# Antibody variants against a YebC/PmpR family regulator

The target is a YebC/PmpR family DNA-binding transcriptional regulator from Carnobacteriaceae.

Target sequence, possibly a single domain: MEIALLLEITDFQQAVVYSPQTKKDYSVELTADQAELYQSMLESIENDEDVYVHFDKENMQLTYLDSE

Starting antibody Fv, with heavy (HC) and light (LC) chains each numbered sequentially: VH: EVQLVESGGGLVQPGGSLRLSCAASGFTLDGNYMNWVRQAPGKGLEWVGEIFNLYGDETTHYAESVKGRFTISRDDSKNSLYLQMNSLKTEDTAVYYCARELVPTPGPRTDDERKEPWGQGTTVTVSS VL: DIVMTQTPLSLSVTPGQPASISCKSSQSRNPRLSRRLFNWVLQKPGQSPQRLIYEASNRDSGVPDRFSGSGSGTDFTLKISRVEAEDVGVYYCMQTWPPITFGQGTKLEIK

Folding the sequences together gives this model.
């Protein structure tokens, strides 16, 4: 589990994220709910802001820690 | 108080080997990219390579000109970074610097936490 | 590899006058990431390099406010509003996407 930067959503089902730890881009499939959420976040931020996501590189998915 | 000090430079013949050290103080290596950068006499800066380690996960990158000949490693017990240079060539003659590169994270940082120091450099001369 | 091209390679400036250095990268990254991975480094005579500007526009601690950085994508600029004698040295732009690359350097001298 690591923190990555959300760069873009290339279609409703995939996100491109940048891992600072590996310095690589990853294309990750999203659920419909994730795609809606993250698209909204990208549209609402300023040019000098970043959207950070929790990235599970082993399973190639974005995660929420909503079990809190 | 964040500081890097290189050592181990010297004169070596082509085909020889040399090991450089970089001692870090004021921070731990874990969770940081550590870089080697060199500068040939009268020339600009040239990146050599980098290493990142966090909890046993290691990432390395090397410049094409040194790939296969140079190896970056670290020793957490000595808070030190190393550059093993093998099959040295005359074009490897340079001052070698180590430098910290921060990994982007959310949240604020203090001035000390934002520092990306460079060491003072150690000179490697590869000559017959 | 991303090539960083600086212009000019040499500047001779009368004290008190402005200076401007351009750096262009051969490839464009996402604009948010391009700024985050871009720095300016200064090497004063007889010294090791030191970071001057990080993330394209943020001055490092102790850097005078006469220095300003700007740009995104492929085009970045460093400006000095009033050059002083202590500003002499070689300025390098730097991008940190591996392999990490530097510009050729711009030597700033006082006329």
């Amino acid at each position: 589990m690591e923190i990555a930067l959300l760069l873009e959503i290339t279609d409703f089902q995939q996100a491109v994220v940048y891992s600072p730890q590996t310095k690589k881009d990853y294309s990750v499939e999203l659920t419909a709910d994730q795609a809606e959420l993250y698209q909204s976040m990208l549209e609402s931020i300023e040019n000098d802001e970043d959207v950070y996501v929790h990235f599970d590189k082993e399973n190639m998915q974005l995660t929420y820690l909503d079990s809190e | 108080e964040v500081q890097l000090v290189e050592s181990g430079g010297g004169l070596v013949q082509p085909g020889g080997s040399l090991r450089l050290s970089c001692a870090a103080s004021g921070f731990t290596l874990d969770g940081n990219y550590m870089n080697w950068v060199r500068q040939a006499p009268g020339k600009g800066l040239e990146w050599v390579g980098e290493i990142f380690n966090l909890y046993g996960d290691e990432t390395t990158h090397y410049a094409e000109s040194v790939k296969g000949r140079f190896t970056i490693s670290r020793d957490d017990s000595k808070n030190s970074l190393y550059l093993q240079m093998n099959s040295l060539k005359t074009e490897d003659t340079a001052v070698y610097y180590c430098a910290r590169e921060l990994v982007p994270t959310p949240g604020p940082r203090t001035d000390d936490e934002r520092k990306e120091p460079w060491g003072q450099g150690t000179t490697v001369t590869v000559s017959s | 590899d991303i090539v960083m091209t600086q212009t000019p390679l040499s500047l001779s400036v009368t004290p008190g006058q402005p200076a401007s250095i351009s750096c262009k990268s051969s490839q464009s990254r996402n604009p948010r990431l391009s700024r985050r991975l871009f720095n300016w480094v200064l090497q004063k005579p007889g010294q090791s390099p030191q970071r001057l500007i990080y993330e394209a526009s943020n001055r490092d601690s102790g850097v005078p406010d006469r220095f300003s950085g700007s740009g995104s994508g492929t085009d970045f600029t460093l400006k000095i509003s009033r050059v002083e004698a202590e500003d002499v040295g070689v300025y390098y732009c730097m991008q940190t996407w591996p392999p990490i690359t530097f510009g050729q350097g711009t030597k700033l001298e006082i006329k």

All structures and outcomes here are computed rather than measured, and real binding may differ.

## Across the CDR loops

Our first step combines glutamine in place of HC Phe52, phenylalanine in place of HC Pro104, tryptophan in place of HC Pro106 and tyrosine in place of LC Arg32. Does this compromise binding?

Result: Yes, predicted binding is severely compromised. The original residues rest against target Gln21, Pro20, Ile3, Tyr52 and Ile45. The variant cannot be placed reliably, so its contacts offer no explanation. The start remains our template, the best design so far, on which the next step builds.

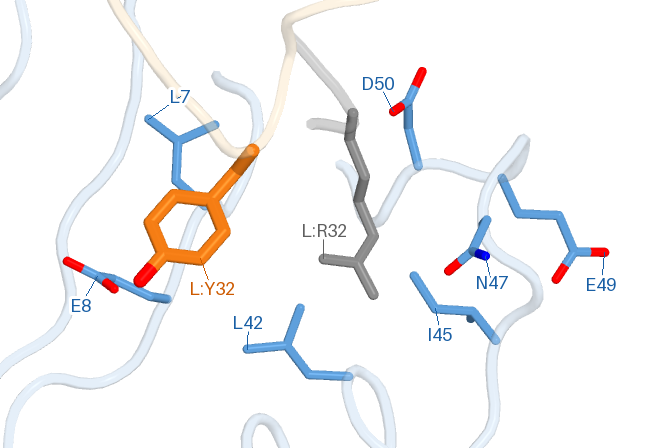
Tyrosine (orange) in place of LC Arg32 (gray), overlaid on the earlier pose, with target residues including Leu7, Ile45 and Asp50 in blue. Each close-up shows one of several predicted models, with close polar atoms joined by dashes; the description keeps to bonds found in a majority of the models.

Is the version with aspartate in place of LC Trp97, in CDR-L3, a better binder than the template?

Result: Yes, it is predicted to bind better and becomes the template. Tryptophan lay against target Tyr18, Lys23 and Lys24, whereas aspartate only grazes Lys23. The benefit may be indirect, since LC Arg32 gains packing and a backbone hydrogen bond with target Leu7.

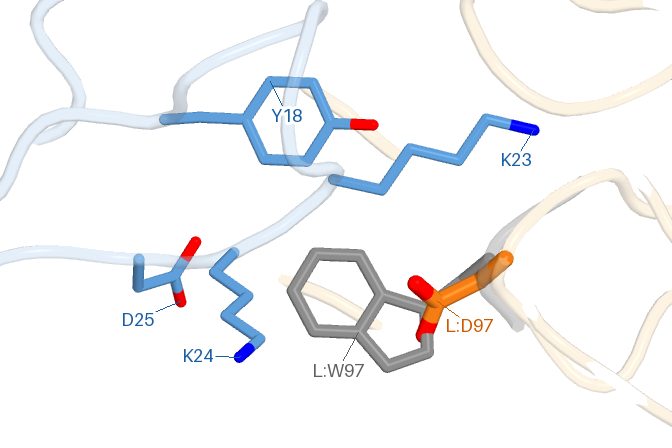
Aspartate in place of LC Trp97, with target Tyr18, Lys23, Lys24 and Asp25.

Briefly: what does histidine in place of LC Leu33, in CDR-L1, do to binding?

Result: It impairs predicted binding. Histidine keeps leucine's contacts with target Leu7 and Tyr18 and hydrogen-bonds to target Asp25. Among several nearby shifts, however, LC Arg29 loses its salt bridge to that aspartate. A polar ring may suit this hydrophobic spot poorly.

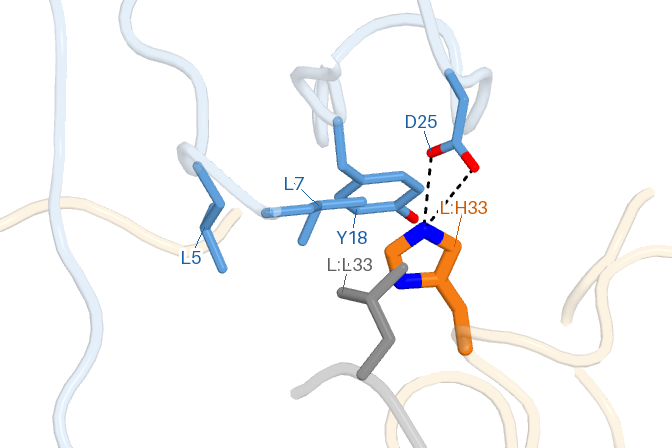
Histidine in place of LC Leu33, with target Leu5, Leu7, Tyr18 and Asp25.

## Around target Pro20, Gln21 and Tyr52

Does tyrosine in place of HC Pro104, in CDR-H3, compromise binding?

Result: No, modelled binding is intact. Proline's contact with target Pro20 gives way to packing and a hydrogen bond with target Tyr52, apparently an even trade. The template keeps proline.

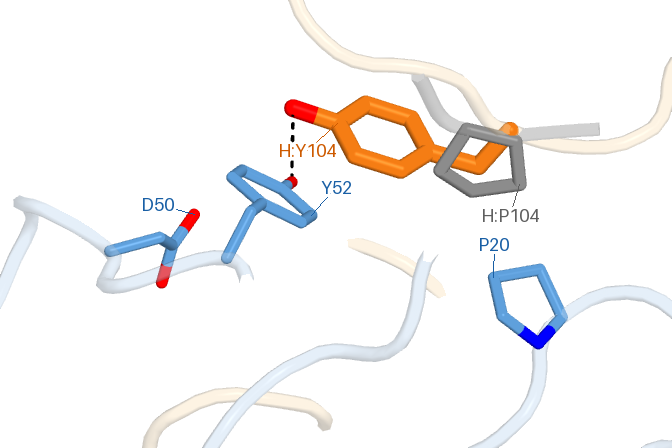
Tyrosine in place of HC Pro104, with target Pro20, Asp50 and Tyr52.

Do serine in place of HC Thr59 and aspartate in place of LC Leu37 make a better binder?

Result: No, a poorer one is predicted. Before and after, the HC position skims target Gln21 and Thr22, and the LC position skims target Tyr18. Contacts shift elsewhere, and LC Arg29 again loses its salt bridge, but we cannot tell which mutation is responsible.

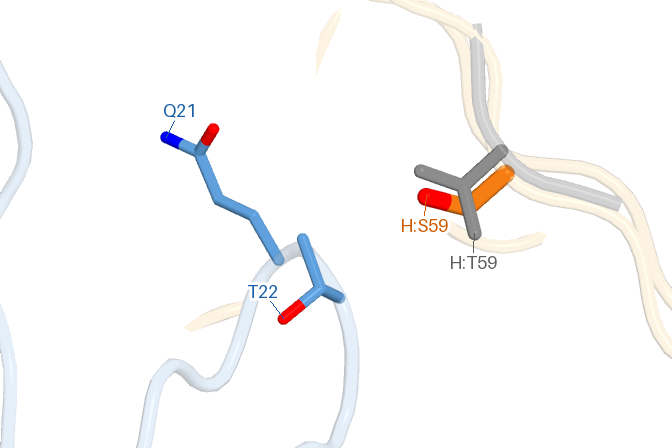
Serine in place of HC Thr59, with target Gln21 and Thr22.

In short, how does alanine in place of HC Pro106 affect binding?

Result: No real effect is predicted, and proline stays. Its packing against target Tyr52 appears dispensable: alanine merely brushes target Ile3, though new contacts from HC Val103 and LC Arg35 may compensate.

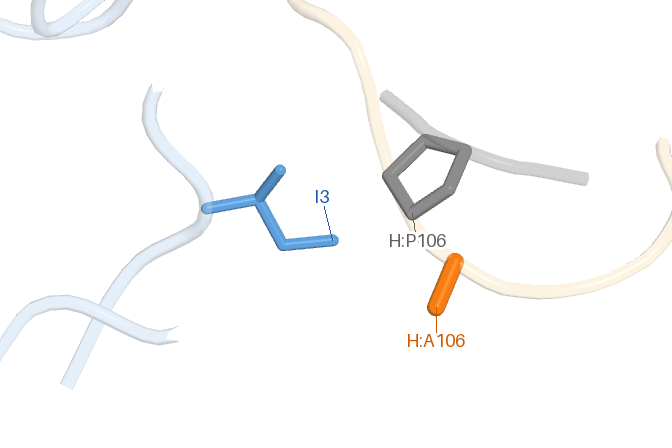
Alanine in place of HC Pro106 near target Ile3, with the old binder overlaid on the new pose.

## The light chain at target Tyr18 and Lys23

Would tyrosine in place of LC Leu33 compromise binding?

Result: Yes, predicted binding suffers badly. Tyrosine retains contact with target Leu7 and Tyr18 and also reaches target Leu5, so the contacts do not explain the drop. The ring may simply fit less comfortably than leucine.

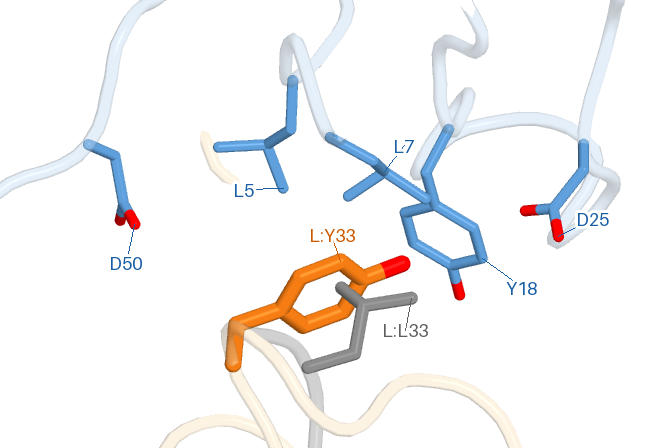
Tyrosine in place of LC Leu33, with target Leu5, Leu7 and Tyr18.

Is the version with serine in place of LC Asp97 a better binder?

Result: No, the two are on par in the prediction, and aspartate stays. Serine gives up the faint contact with target Lys23 and finds no lasting partner, suggesting that a negative charge is not essential here.

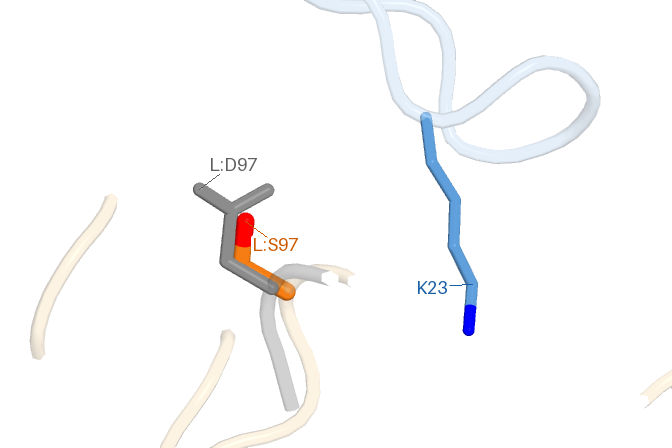
Serine in place of LC Asp97, with target Lys23.

Briefly: what about tryptophan in place of LC Ile100, also in CDR-L3?

Result: Expected binding is about the same, so the template stands. Both side chains only just reach target Lys23, and the extra bulk seems to add little.

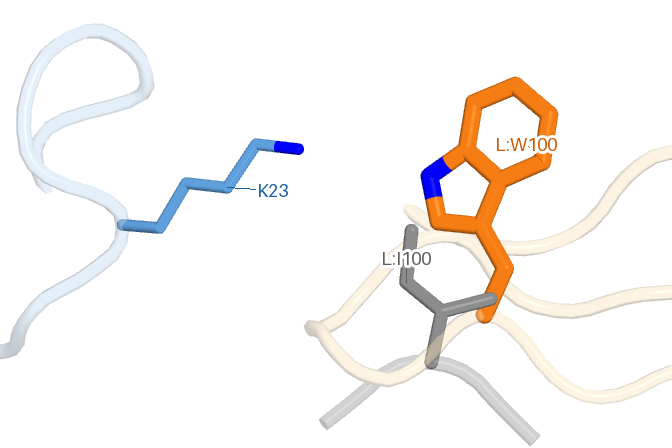
Tryptophan in place of LC Ile100, with target Lys23.

Do tyrosine in place of HC Gly107 and alanine in place of LC Pro98 compromise binding?

Result: They don't; they strengthen predicted binding, and both enter the template. Tyrosine reaches target Ile3, where glycine had no stable contact, while alanine keeps proline's packing against target Lys23. LC Asp97 also gains a hydrogen bond to target Tyr18. Either mutation, or both, could be responsible.

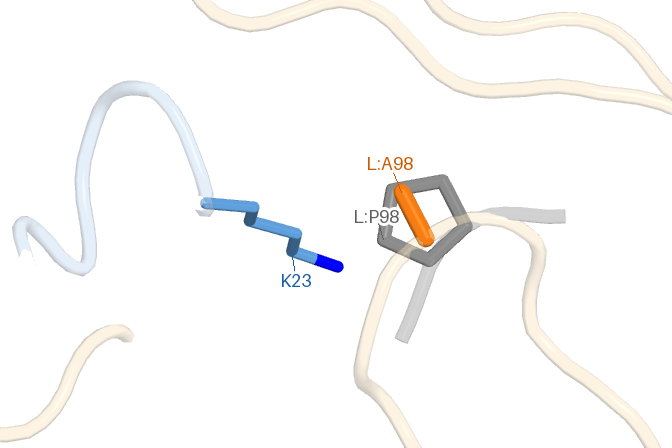
Alanine in place of LC Pro98, with target Lys23.

## Charged and hydrophobic contacts of both chains

Take asparagine in place of HC Leu54, lysine in place of both LC Leu33 and LC Arg35, and tyrosine in place of LC Ile100. Is this a better binder?

Result: No, it is predicted to be far poorer. HC Asn54 hydrogen-bonds to target Gln21, and LC Lys33 and Lys35 form salt bridges with target Asp25 and Asp48, respectively. But LC Tyr100 has no steady partner, LC Arg29 loses target Asp25, and LC Asp97 loses its bond to target Tyr18. New polar contacts may be displacing useful ones.

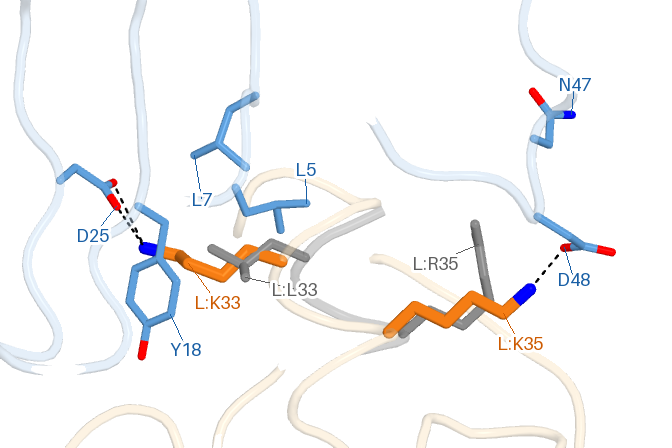
Lysines in place of LC Leu33 and Arg35, with target Leu7, Tyr18, Asp25, Asn47 and Asp48.

What is the effect of alanine in place of HC Glu50, tyrosine in place of HC Leu54, phenylalanine in place of HC Val103 and glutamine in place of LC Ala98?

Result: This step impairs modelled binding. The latter three positions keep their contacts, but alanine cannot replace glutamate's salt bridge to target Lys23. That loss is a plausible cause, though it is not isolated.

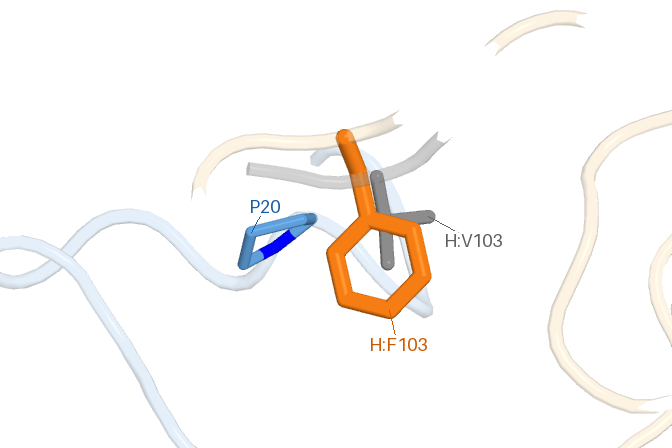
Phenylalanine in place of HC Val103, with target Pro20.

On the current template, does tyrosine in place of LC Leu33 compromise binding?

Result: Yes, the predicted loss is again large. Tyrosine contacts target Leu5 and Leu7 but gives up Tyr18, and LC Arg35 loses its hydrogen bond to the backbone of target Asn47. A drop on two templates suggests a poor local fit.

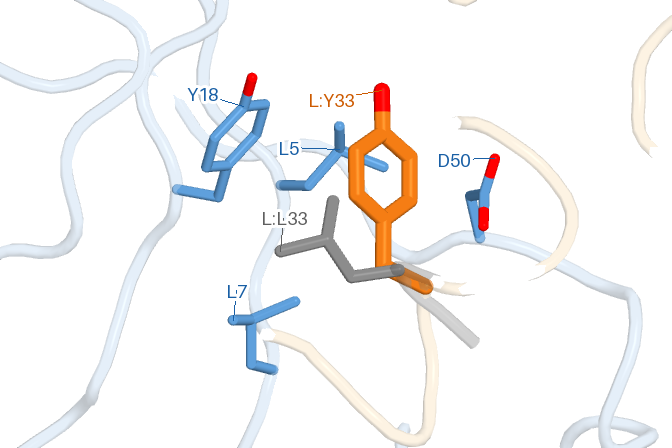
Tyrosine in place of LC Leu33, with target Leu5, Leu7, Tyr18 and Asp50.

Now take tryptophan in place of HC Tyr33, valine in place of HC Tyr107, leucine in place of HC Arg109 and tryptophan in place of LC Asp97. Is this a better binder?

Result: Yes, it is expected to bind better, and all four mutations enter the template. In CDR-H1, Trp33 still covers target Gln21 and Lys23, but its hydrogen bond moves from the backbone of Gln21 to that of Pro20. LC Trp97 keeps a bond to target Tyr18, now through its own backbone. HC Val107 lets go of target Ile3, and HC position 109 has no lasting contact either way. No mutation can take sole credit, but LC Trp97 is evidently acceptable in this setting.

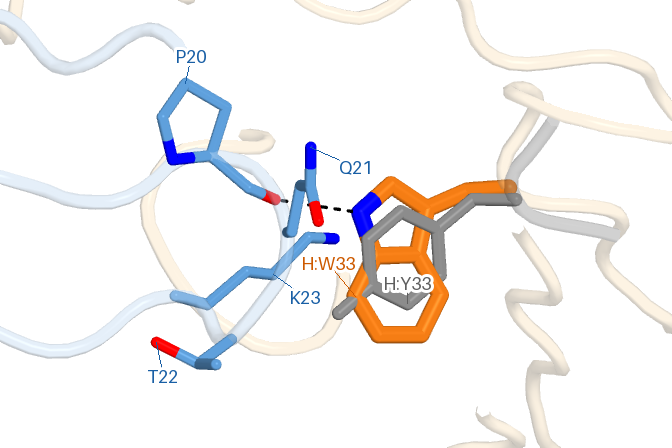
Tryptophan in place of HC Tyr33, with target Pro20, Gln21, Thr22 and Lys23.

Briefly: what do tyrosine in place of HC Glu50 and glycine in place of LC Arg32 do?

Result: They greatly impair predicted binding. Tyrosine still lies against target Lys23 but cannot pair with its charge. Glycine loses arginine's hydrogen bond to the backbone of target Leu7 and its packing against target Ile45. Losses at either position could matter.

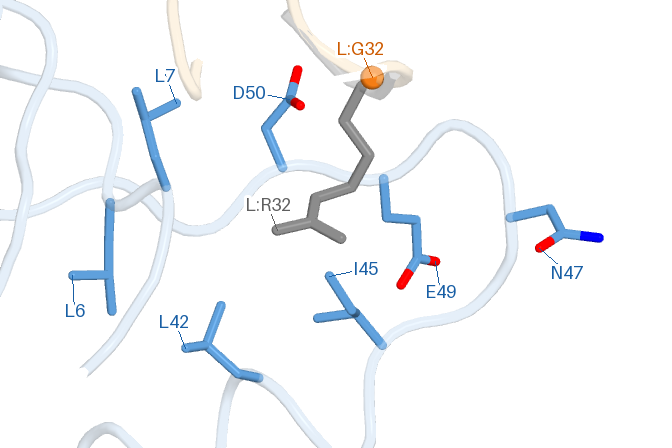
Glycine in place of LC Arg32, with target Leu7, Leu42, Ile45 and Asp50.

Does threonine in place of HC Trp33 compromise binding?

Result: Yes, computed binding weakens. The hydrogen bond to target Pro20 and the packing against target Gln21 and Lys23 disappear, probably because threonine is too short to reach.

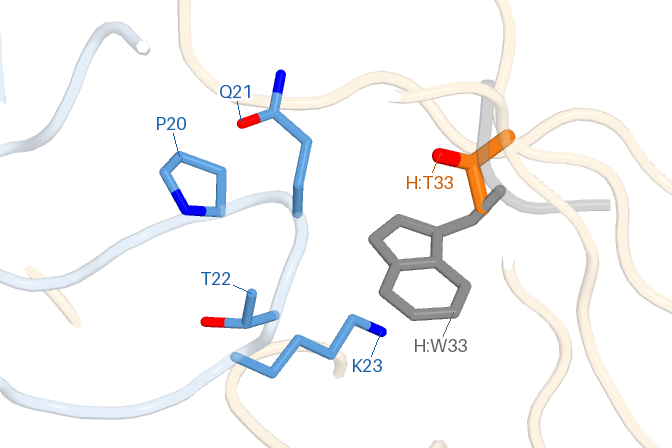
Threonine in place of HC Trp33, with target Pro20, Gln21, Thr22 and Lys23.

## The whole interface

The best design is the last template, predicted to bind far better than the start. It carries HC Trp33, Val107 and Leu109 and LC Ala98, with LC position 97 back at tryptophan.

Its sequence: VH: EVQLVESGGGLVQPGGSLRLSCAASGFTLDGNWMNWVRQAPGKGLEWVGEIFNLYGDETTHYAESVKGRFTISRDDSKNSLYLQMNSLKTEDTAVYYCARELVPTPVPLTDDERKEPWGQGTTVTVSS VL: DIVMTQTPLSLSVTPGQPASISCKSSQSRNPRLSRRLFNWVLQKPGQSPQRLIYEASNRDSGVPDRFSGSGSGTDFTLKISRVEAEDVGVYYCMQTWAPITFGQGTKLEIK

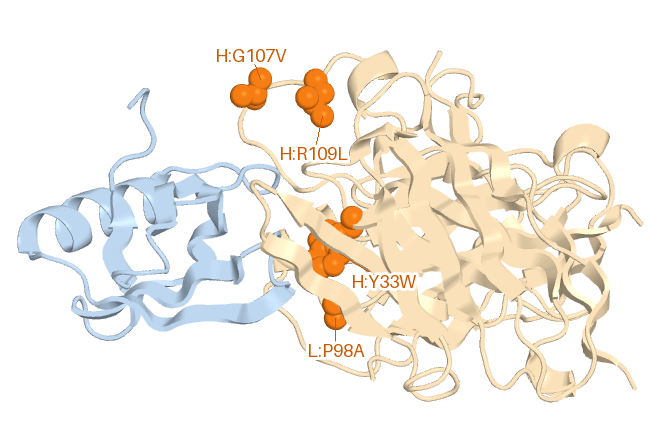
The final complex, with the target pale blue, the binder pale orange and side chains that differ from the start as orange spheres.

So what does this target want? Most clearly, the predictions favor a medium-sized aliphatic side chain, LC Leu33, against target Leu7 and Tyr18. They also favor a large aromatic at HC position 33 over target Gln21 and Lys23.

Around these, the favored design matches charges: HC Glu50 and Glu101 meet target Lys23, while LC Arg29 and Arg36 meet target Asp25 and Asp50. The long LC Arg32 spans target Leu7 and Ile45. This evidence is less direct, since none of these residues is mutated alone.

HC positions 104 and 106 and LC positions 97 and 100 tolerate the single mutations tried. The predictions argue against rings, and probably charge, at LC position 33, against a small residue at HC position 33, and against combinations that remove HC Glu50 or LC Arg32.